The target is 3-hydroxydecanoyl-ACP dehydratase from Cerasicoccus.

Target sequence: MNHAIPPISELIPHEPPMILIDRILELSADCVHAETTLQPGALDDNGTGVSSAWSLEIVAQACAALIGQHYRDQGFREGRLIKSSRWTLSTLHLPTAQLLTIHATIEAASDMGIFLFNGELRAGDTCLAEGQLTILAR

Starting minibinder sequence: GEKYKFRRVTLEDYPDVIAFIAVWENEDGQWEATAIIVTRDEEDPDLYKVDYVDLEEFFDSPDEIDNDKAAELIEEALKELN

In silico complex, binder last:
């Protein structure tokens, strides 16, 4: 009875190089757990790491994958980050060549396609970014 | 494909603020933009806070949102954040 988790490329409309999630480890109707390793020189890295503002997009892609897997039958095709609330960063740069983990859970969802997620991005035991994201799906 | 871009924006009048602009093409073929504004947390100096602000303007192409225009929009948004 195991459901294989589809590749992220099948769950969100992004294409390489804008797909920022390497693997999805858990993808239920209310939570997603994913992993990524940012390559040296990727995105805006100039030797000091990727700007931590990219944490918003990284976590939002995991949220969009959850919507794409579990809410597609309600007509939702794609999700867009429209707001963050209390999104805090412990660092200005995300490390490269290091495994990062993403965890997000649905706090609320509406019939109009407004999804509120609690989300975080971690490097091991260190939380790099966390807060709430509002995703509009249509 | 994805038509989404995310870049750093230098703010001459706000040198302590780290800002980015996210731009994307919407369903109507117009371009929208959102500011991402990173500042020091006033209550915890080891943390930074992020404000994600819809700029509420529409453009015909991403070329209309150059670095000077992005800075103008973000600085206007900063004044409204207090």
């Amino acid at each position: 009875m195991n459901h294989a988790i589809p590749p992220i490329s099948e769950l969100i409309p992004h294409e390489p190089p804008m797909i920022l999630i390497d693997r999805i480890l858990e993808l239920s109707a209310d939570c997603v757990h994913a992993e990524t390793t940012l390559q040296p020189g990727a995105l805006d890295d100039n030797g000091t790491g990727v700007s931590s503002a990219w944490s918003l997009e990284i976590v939002a892609q995991a949220c969009a994958a959850l919507i794409g897997q579990h809410y597609r039958d309600q007509g939702f095709r794609e999700g867009r980050l429209i707001k963050s609330s209390r999104w805090t960063l412990s660092t200005l740069h995300l490390p490269t060549a290091q495994l990062l983990t993403i965890h997000a859970t649905i706090e609320a969802a509406s019939d109009m396609g407004i999804f509120l997620f609690n989300g975080e991005l971690r490097a091991g035991d260190t939380c790099l970014a966390e807060g709430q994201l509002t995703i509009l799906a249509r | 494909g994805e038509k989404y871009k995310f870049r750093r924006v230098t703010l001459e009048d706000y040198p302590d603020v780290i800002a980015f602009i996210a731009v994307w093409e919407n369903e109507d073929g117009q371009w929208e933009a959102t500011a991402i504004i990173v500042t020091r947390d006033e209550e915890d100096p080891d943390l930074y806070k992020v404000d994600y602000v819809d700029l509420e303007e529409f453009f015909d192409s991403p070329d209309e949102i150059d670095n000077d225009k992005a800075a103008e929009l973000i600085e206007e948004a900063l004044k409204e954040l207090n």

Every structure and effect described here comes from a computational prediction of the interface, and none was measured.

Trial 1 made the edit E2M, and the variant's predicted engagement with the target weakened. The binder's Glu2, in a loop, had only grazed the target's Met18, whereas the methionine lay against the target's Pro13. A new hydrophobic contact might have been expected to help, so the contacts did not explain the loss. The starting sequence remained the best design so far.

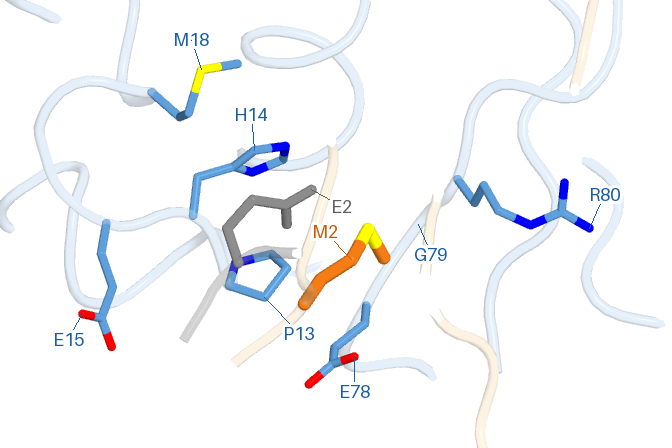
E2M near the target's Pro13 and Met18, with the old side chain in gray, the new one in orange and target residues in blue. Dashes in these pictures mark polar contacts in a single prediction; the description keeps to bonds found in a majority of the models.

Trial 2 combined F6A, D46E and Y48F, and predicted binding deteriorated sharply. The binder could no longer be placed reliably on the target. Its Phe6 had rested on the target's helical Ala53 and Trp54, and its Asp46 had brushed the target's Leu89 and Ser90. The binder's Tyr48 had made a backbone hydrogen bond to Leu89 and lain against Leu89, Thr91 and Leu92 of that target loop. Stripping position 6 down to a methyl group was a plausible cause, but the edits could not be separated, and none was kept.

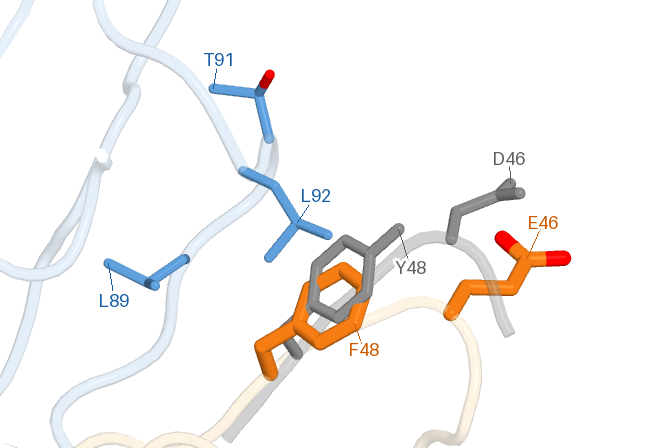
Y48F and D46E beside the target's Leu89, Thr91 and Leu92.

For L47Y, in trial 3, the model indicated severely impaired binding. Leu47, in a binder loop, had leaned on the target's Ser90. With tyrosine there, the position of the whole binder became uncertain. The larger, stiffer ring may have been hard to accommodate beside the target loop, and leucine stayed.

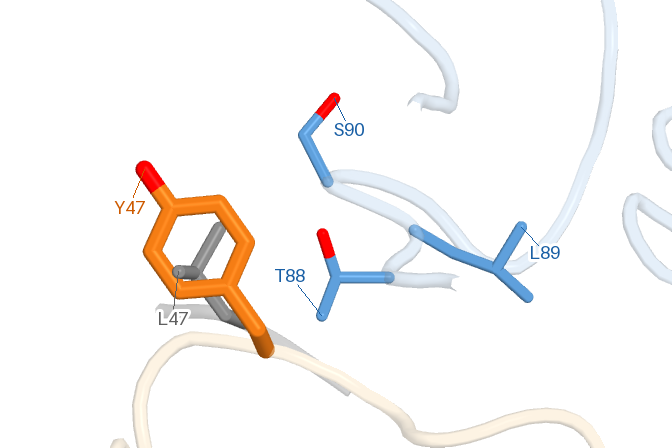
L47Y with the target's Thr88, Leu89 and Ser90.

Trial 4 brought together E27L, L47P and Y48S, and predicted engagement fell steeply, leaving no dependable model of the complex. The binder's Glu27 had sat near the like-charged Glu78 of the target, so removing its charge might have offered some relief. However, proline constrained the backbone at position 47, and serine gave up the ring that had covered the target's Leu89, Thr91 and Leu92. Either could have disturbed the fit along that loop, and all three edits were dropped.

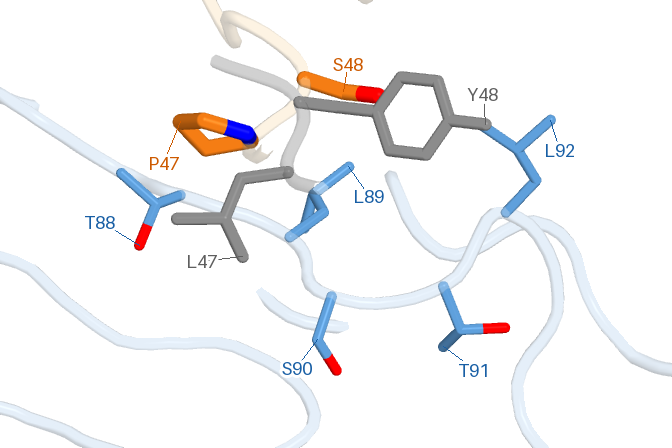
Y48S and L47P along the target loop from Thr88 to Leu92.

In trial 5, predicted binding after E32L was much poorer. Glu32, on the binder's third strand, had formed a salt bridge with the target's Arg80. Leucine was of similar size but offered the arginine no countercharge, and the binder lost its well-defined placement. That suggested the charge pair mattered, and the glutamate was retained.

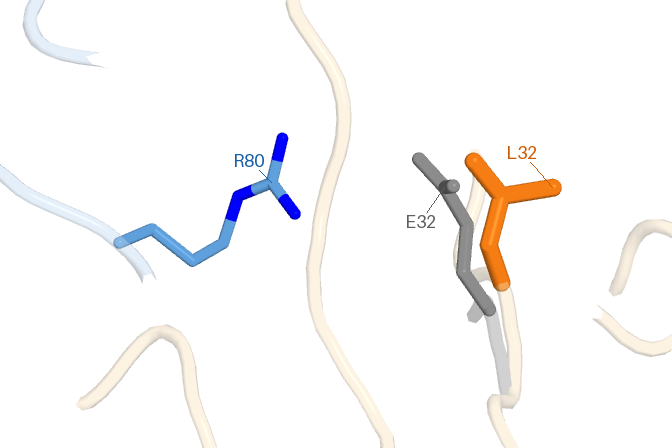
E32L and the target's Arg80.

The model gave impaired binding for F20I in trial 6. From the binder's second strand, Phe20 had lain against the target's Ser51 and Ala53. The isoleucine variant had no trustworthy bound arrangement and was set aside. Small residues like these leave room for a flat ring to approach closely, and a shorter, branched side chain probably covered them less well.

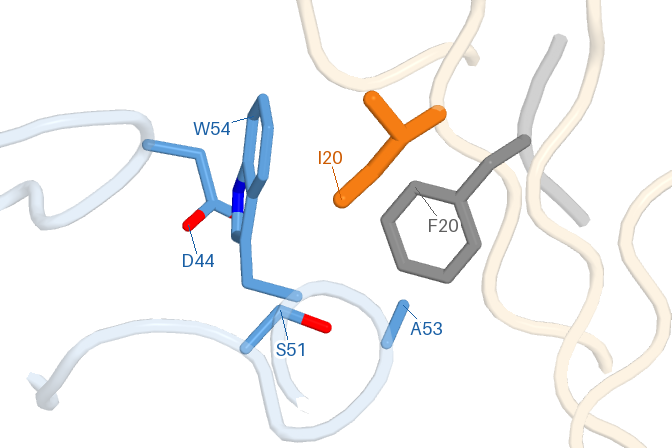
F20I near the target's Ser51 and Ala53.

With E32V, in trial 7, engagement was predicted to weaken. The binder's Val32 made no consistent contact with the target, where the glutamate had paired with Arg80. Valine generally suits a strand, and the loss was milder than with leucine, but both results pointed to the value of a negative charge here. The edit was not kept.

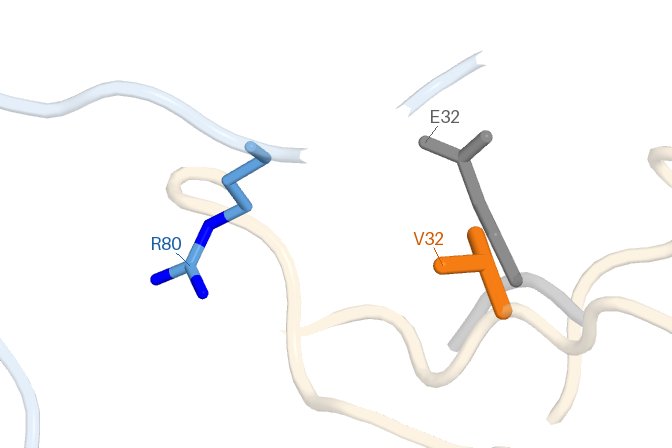
E32V and the target's Arg80.

Trial 8 paired F6Y with D46E, and computed binding deteriorated, with the binder's placement again in doubt. Tyrosine added a hydroxyl to the binder ring that had sat on the target's Ala53 and Trp54, while glutamate lengthened a side chain that had only skimmed the target's Leu89 and Ser90. A polar group could have been unwelcome on the nonpolar helix patch, though the pairing left that unproven. Both edits were discarded.

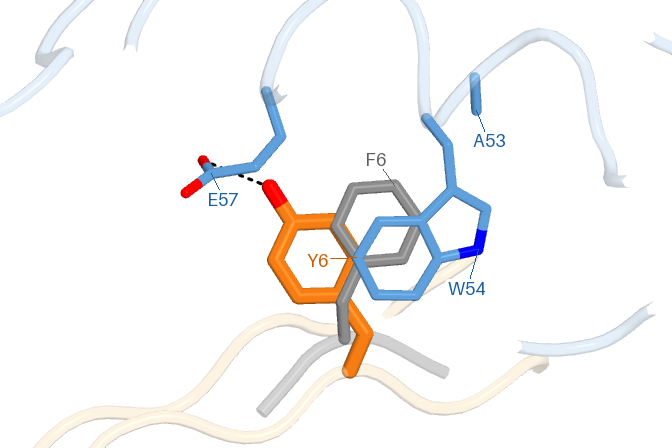
F6Y beside the target's Ala53, Trp54 and Glu57.

For L47M, in trial 9, the prediction was impaired binding. The variant could not be docked with any certainty, so nothing could be said about what replaced leucine's contact with the target's Ser90. Methionine preserved the hydrophobic character and cost less than tyrosine had, yet it still fell short. The binder loop seemed to prefer leucine's particular shape, and leucine remained.

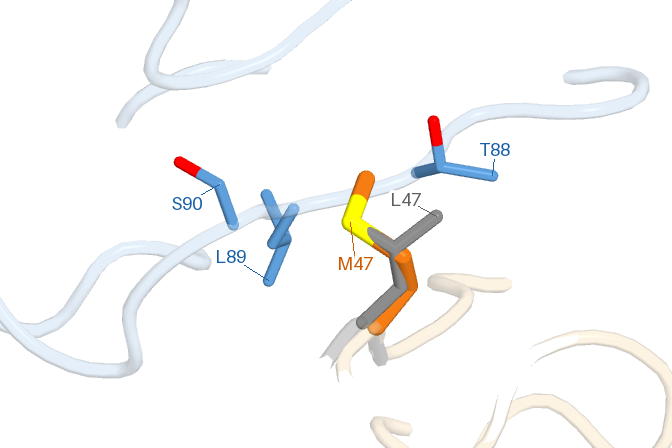
L47M with the target's Thr88, Leu89 and Ser90.

Trial 10 combined D46E and L47V, and predicted engagement dropped sharply, with no reliable bound structure. These neighboring binder residues had faced the target's Leu89 and Ser90. Valine is shorter than leucine and branches closer to the backbone, which fitted the idea that position 47 was sensitive to shape. D46E had never been tested alone, however, and could have shared the blame. Neither edit was carried forward.

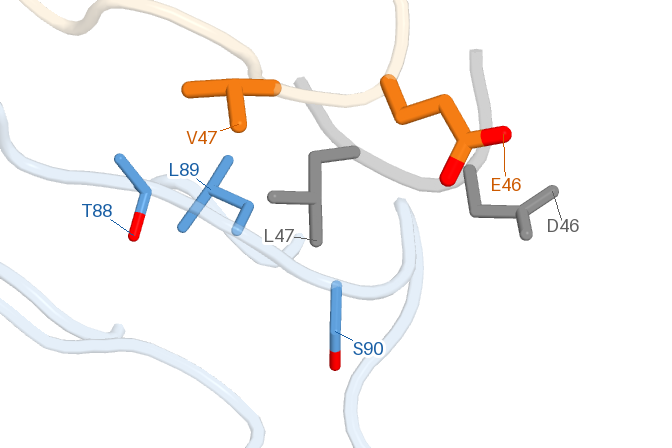
L47V and D46E near the target's Thr88, Leu89 and Ser90.

After F6Y and E27R, in trial 11, modelled binding declined. Arginine reversed the charge that the binder presented to the target's Glu78, which looked favorable in principle, and tyrosine again put a hydroxyl on the ring facing the target's Ala53 and Trp54. The complex was too uncertain to show what either did. Both F6Y variants had now lost ground, each with a different companion edit, which cast suspicion on the tyrosine without isolating it. The starting sequence was still the best design so far.

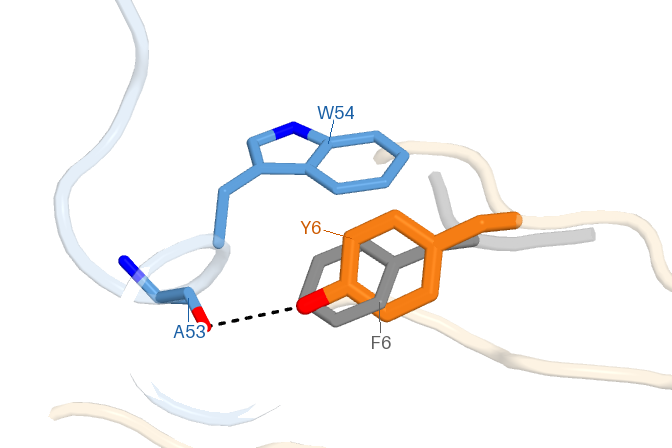
F6Y with the target's Ala53 and Trp54.

For F6M, in trial 12, the model indicated greatly improved binding. Met6, on the binder's first strand, kept the phenylalanine's contacts with the target's Ala53 and Trp54, and the binder's Tyr4 now reached Trp54 as well. A slim, flexible side chain probably molded to the helix better than a rigid ring, letting the neighboring tyrosine settle in while still providing nonpolar surface that alanine would lack. This became the best design so far.

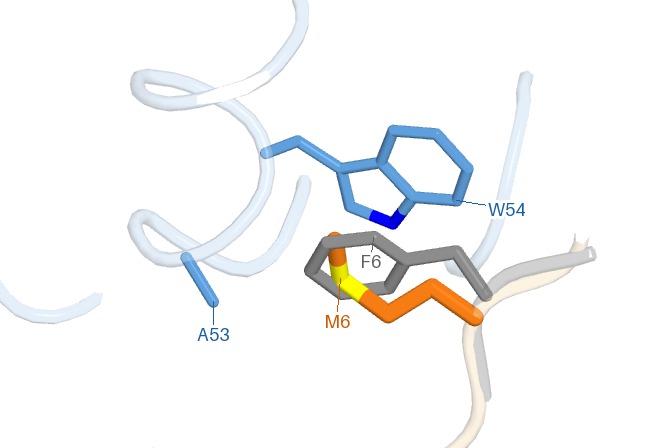
F6M with the target's Ala53 and Trp54.

Trial 13 added W24E and D54Q, and predicted engagement strengthened. The binder's Trp24 had lain against the target's Arg80. Glutamate kept that contact and added a salt bridge, and the bridge from the binder's Glu32 to the same arginine, seen in the starting design, reappeared. On the binder's fourth strand, Asp54 had made no lasting contact, while the longer, neutral glutamine reached the target's Ile82. Either the charge pairing or the added packing could have accounted for the gain. Both edits joined F6M in the best design so far.

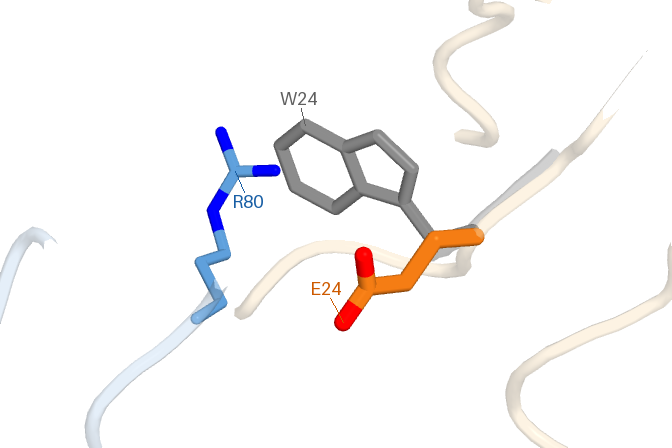
W24E and the target's Arg80.

In trial 14, predicted binding after Y4F and D51F deteriorated. The binder's Phe4 touched the same target residues as the tyrosine had, namely Met18, Trp54 and Glu57. Binder position 51 had no persistent contact with the target as either aspartate or phenylalanine. The contacts therefore offered no explanation, and the pair was not kept.

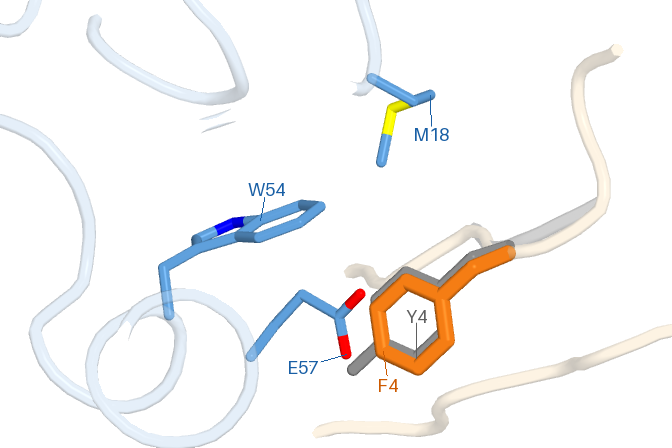
Y4F among the target's Met18, Trp54 and Glu57.

Trial 15 tested Y4F alone, and the model showed essentially unaltered binding. The ring again sat against the target's Met18, Trp54 and Glu57, so the hydroxyl appeared dispensable. This implicated D51F in the preceding loss, perhaps through an effect on the binder's own strand or an unpartnered hydrophobic ring on its surface. With nothing gained, the best design so far kept Tyr4.

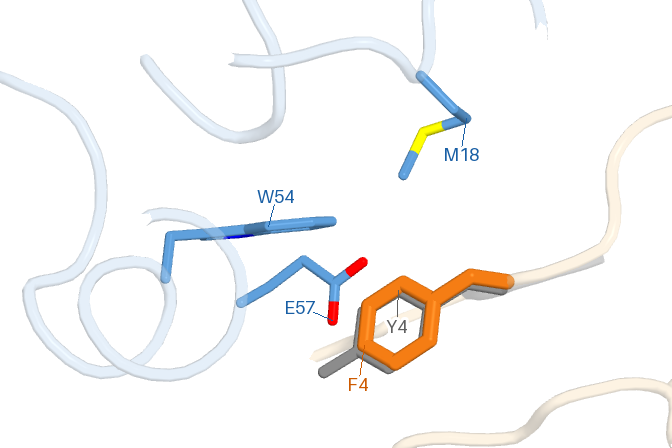
Y4F with Met18, Trp54 and Glu57 of the target.

Trial 16 introduced R8Q, E25L and V38I, and engagement was predicted to strengthen. Binder positions 8 and 25 had no regular contact with the target before or after. On the binder's third strand, Val38 had touched the target's Leu89, and isoleucine, one carbon larger, spanned both Leu89 and Ala53. The binder's Ile36 also gained contact with Ala53. Fuller packing between the target's helix and loop was the most direct explanation, although the other two edits might have helped indirectly. All three entered the best design so far.

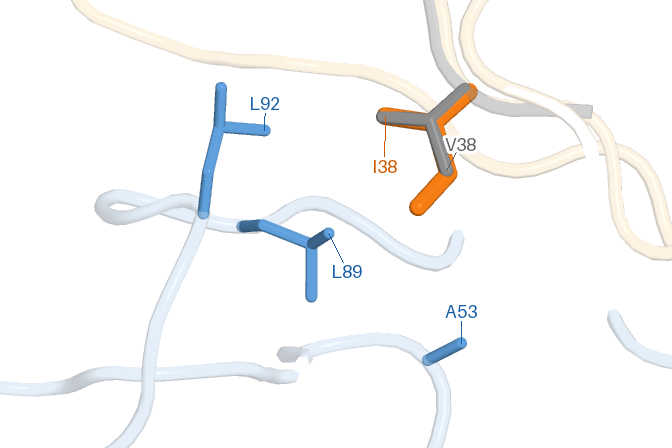
V38I near the target's Ala53, Leu89 and Leu92.

In trial 17, computed binding after I38N and V50L deteriorated severely. The binder's Asn38 only grazed the target's Leu89 and Leu92, and its Ile36 lost touch with Ala53. At binder position 50, leucine kept valine's backbone hydrogen bond to the target's Trp87 and its packing on Trp87 and Leu89, while also reaching Ala53 and Leu56. The binder's Leu47 and Tyr48 picked up the target's Thr88 and Ser90, respectively. Despite these additions, a polar amide in a hydrophobic cluster may have been too costly, or the larger leucine may have crowded it. Neither edit was kept.

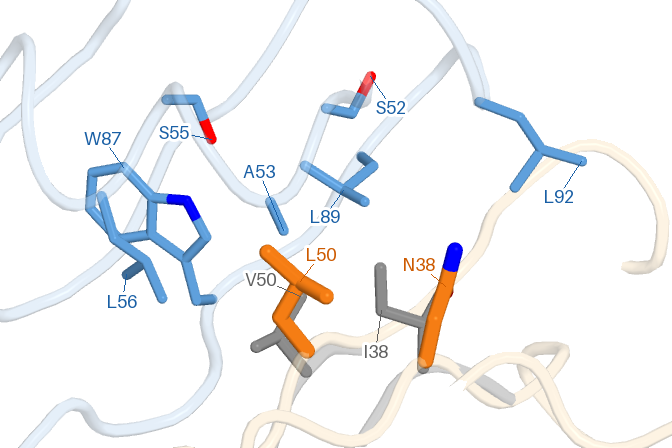
V50L and I38N among the target's Ala53, Leu56, Trp87, Leu89 and Leu92.

The best design overall was the one from trial 16, carrying F6M, R8Q, W24E, E25L, V38I and D54Q. Its interface was modelled with confidence, and its predicted binding was far better than at the start.

Final sequence: GEKYKMRQVTLEDYPDVIAFIAVELNEDGQWEATAIIITRDEEDPDLYKVDYVQLEEFFDSPDEIDNDKAAELIEEALKELN

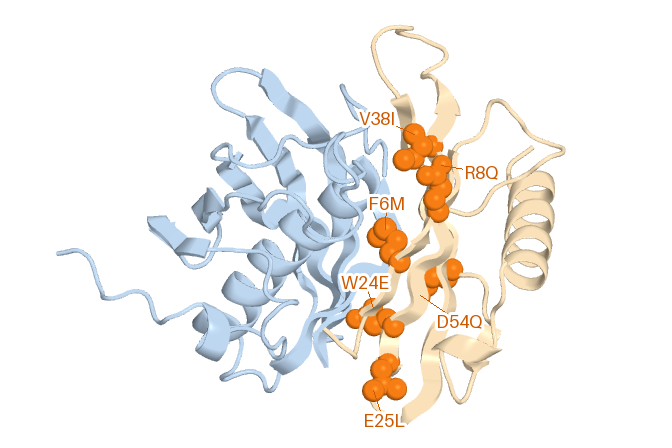
The final complex, with the target in pale blue, the binder in pale orange and the side chains that differ from the start as orange spheres.

The predictions favored a binder that covered the target's helix around Ala53 and Trp54, and the nearby Leu89, with well-fitted nonpolar side chains. The clearest gain came from methionine at binder position 6. Around it, the favored design had an aromatic ring at 4, where tyrosine and phenylalanine served equally, phenylalanine at 20, and isoleucines at 36 and 38. Along the target loop from Trp87 to Leu92, the binder's Tyr48 and Val50 supplied backbone hydrogen bonds and packing, supported by its Leu47 and Ile18. The binder's Tyr52, never varied, lay against the target's Leu56 and Leu81 to Lys83 and hydrogen bonded to the Leu81 backbone, with the binder's Gln54 on Ile82.

At the target's Arg80, the predictions favored acidic partners. The binder's Glu32 held the salt bridge in the final model, while its Glu24 lay against the arginine without retaining its own bridge. The binder's Glu27, though still near the target's Glu78, paired with the target's Arg138.

The predictions argued against nonpolar replacements for the binder's Glu32, isoleucine at 20, methionine at 2, and tyrosine or methionine at 47. On the weaker evidence of combined edits, they also discouraged alanine or tyrosine at 6, asparagine at 38 and phenylalanine at 51. Extra contacts alone did not ensure better predicted binding, which seemed to depend more on matching shape at the nonpolar patches and charge at Arg80.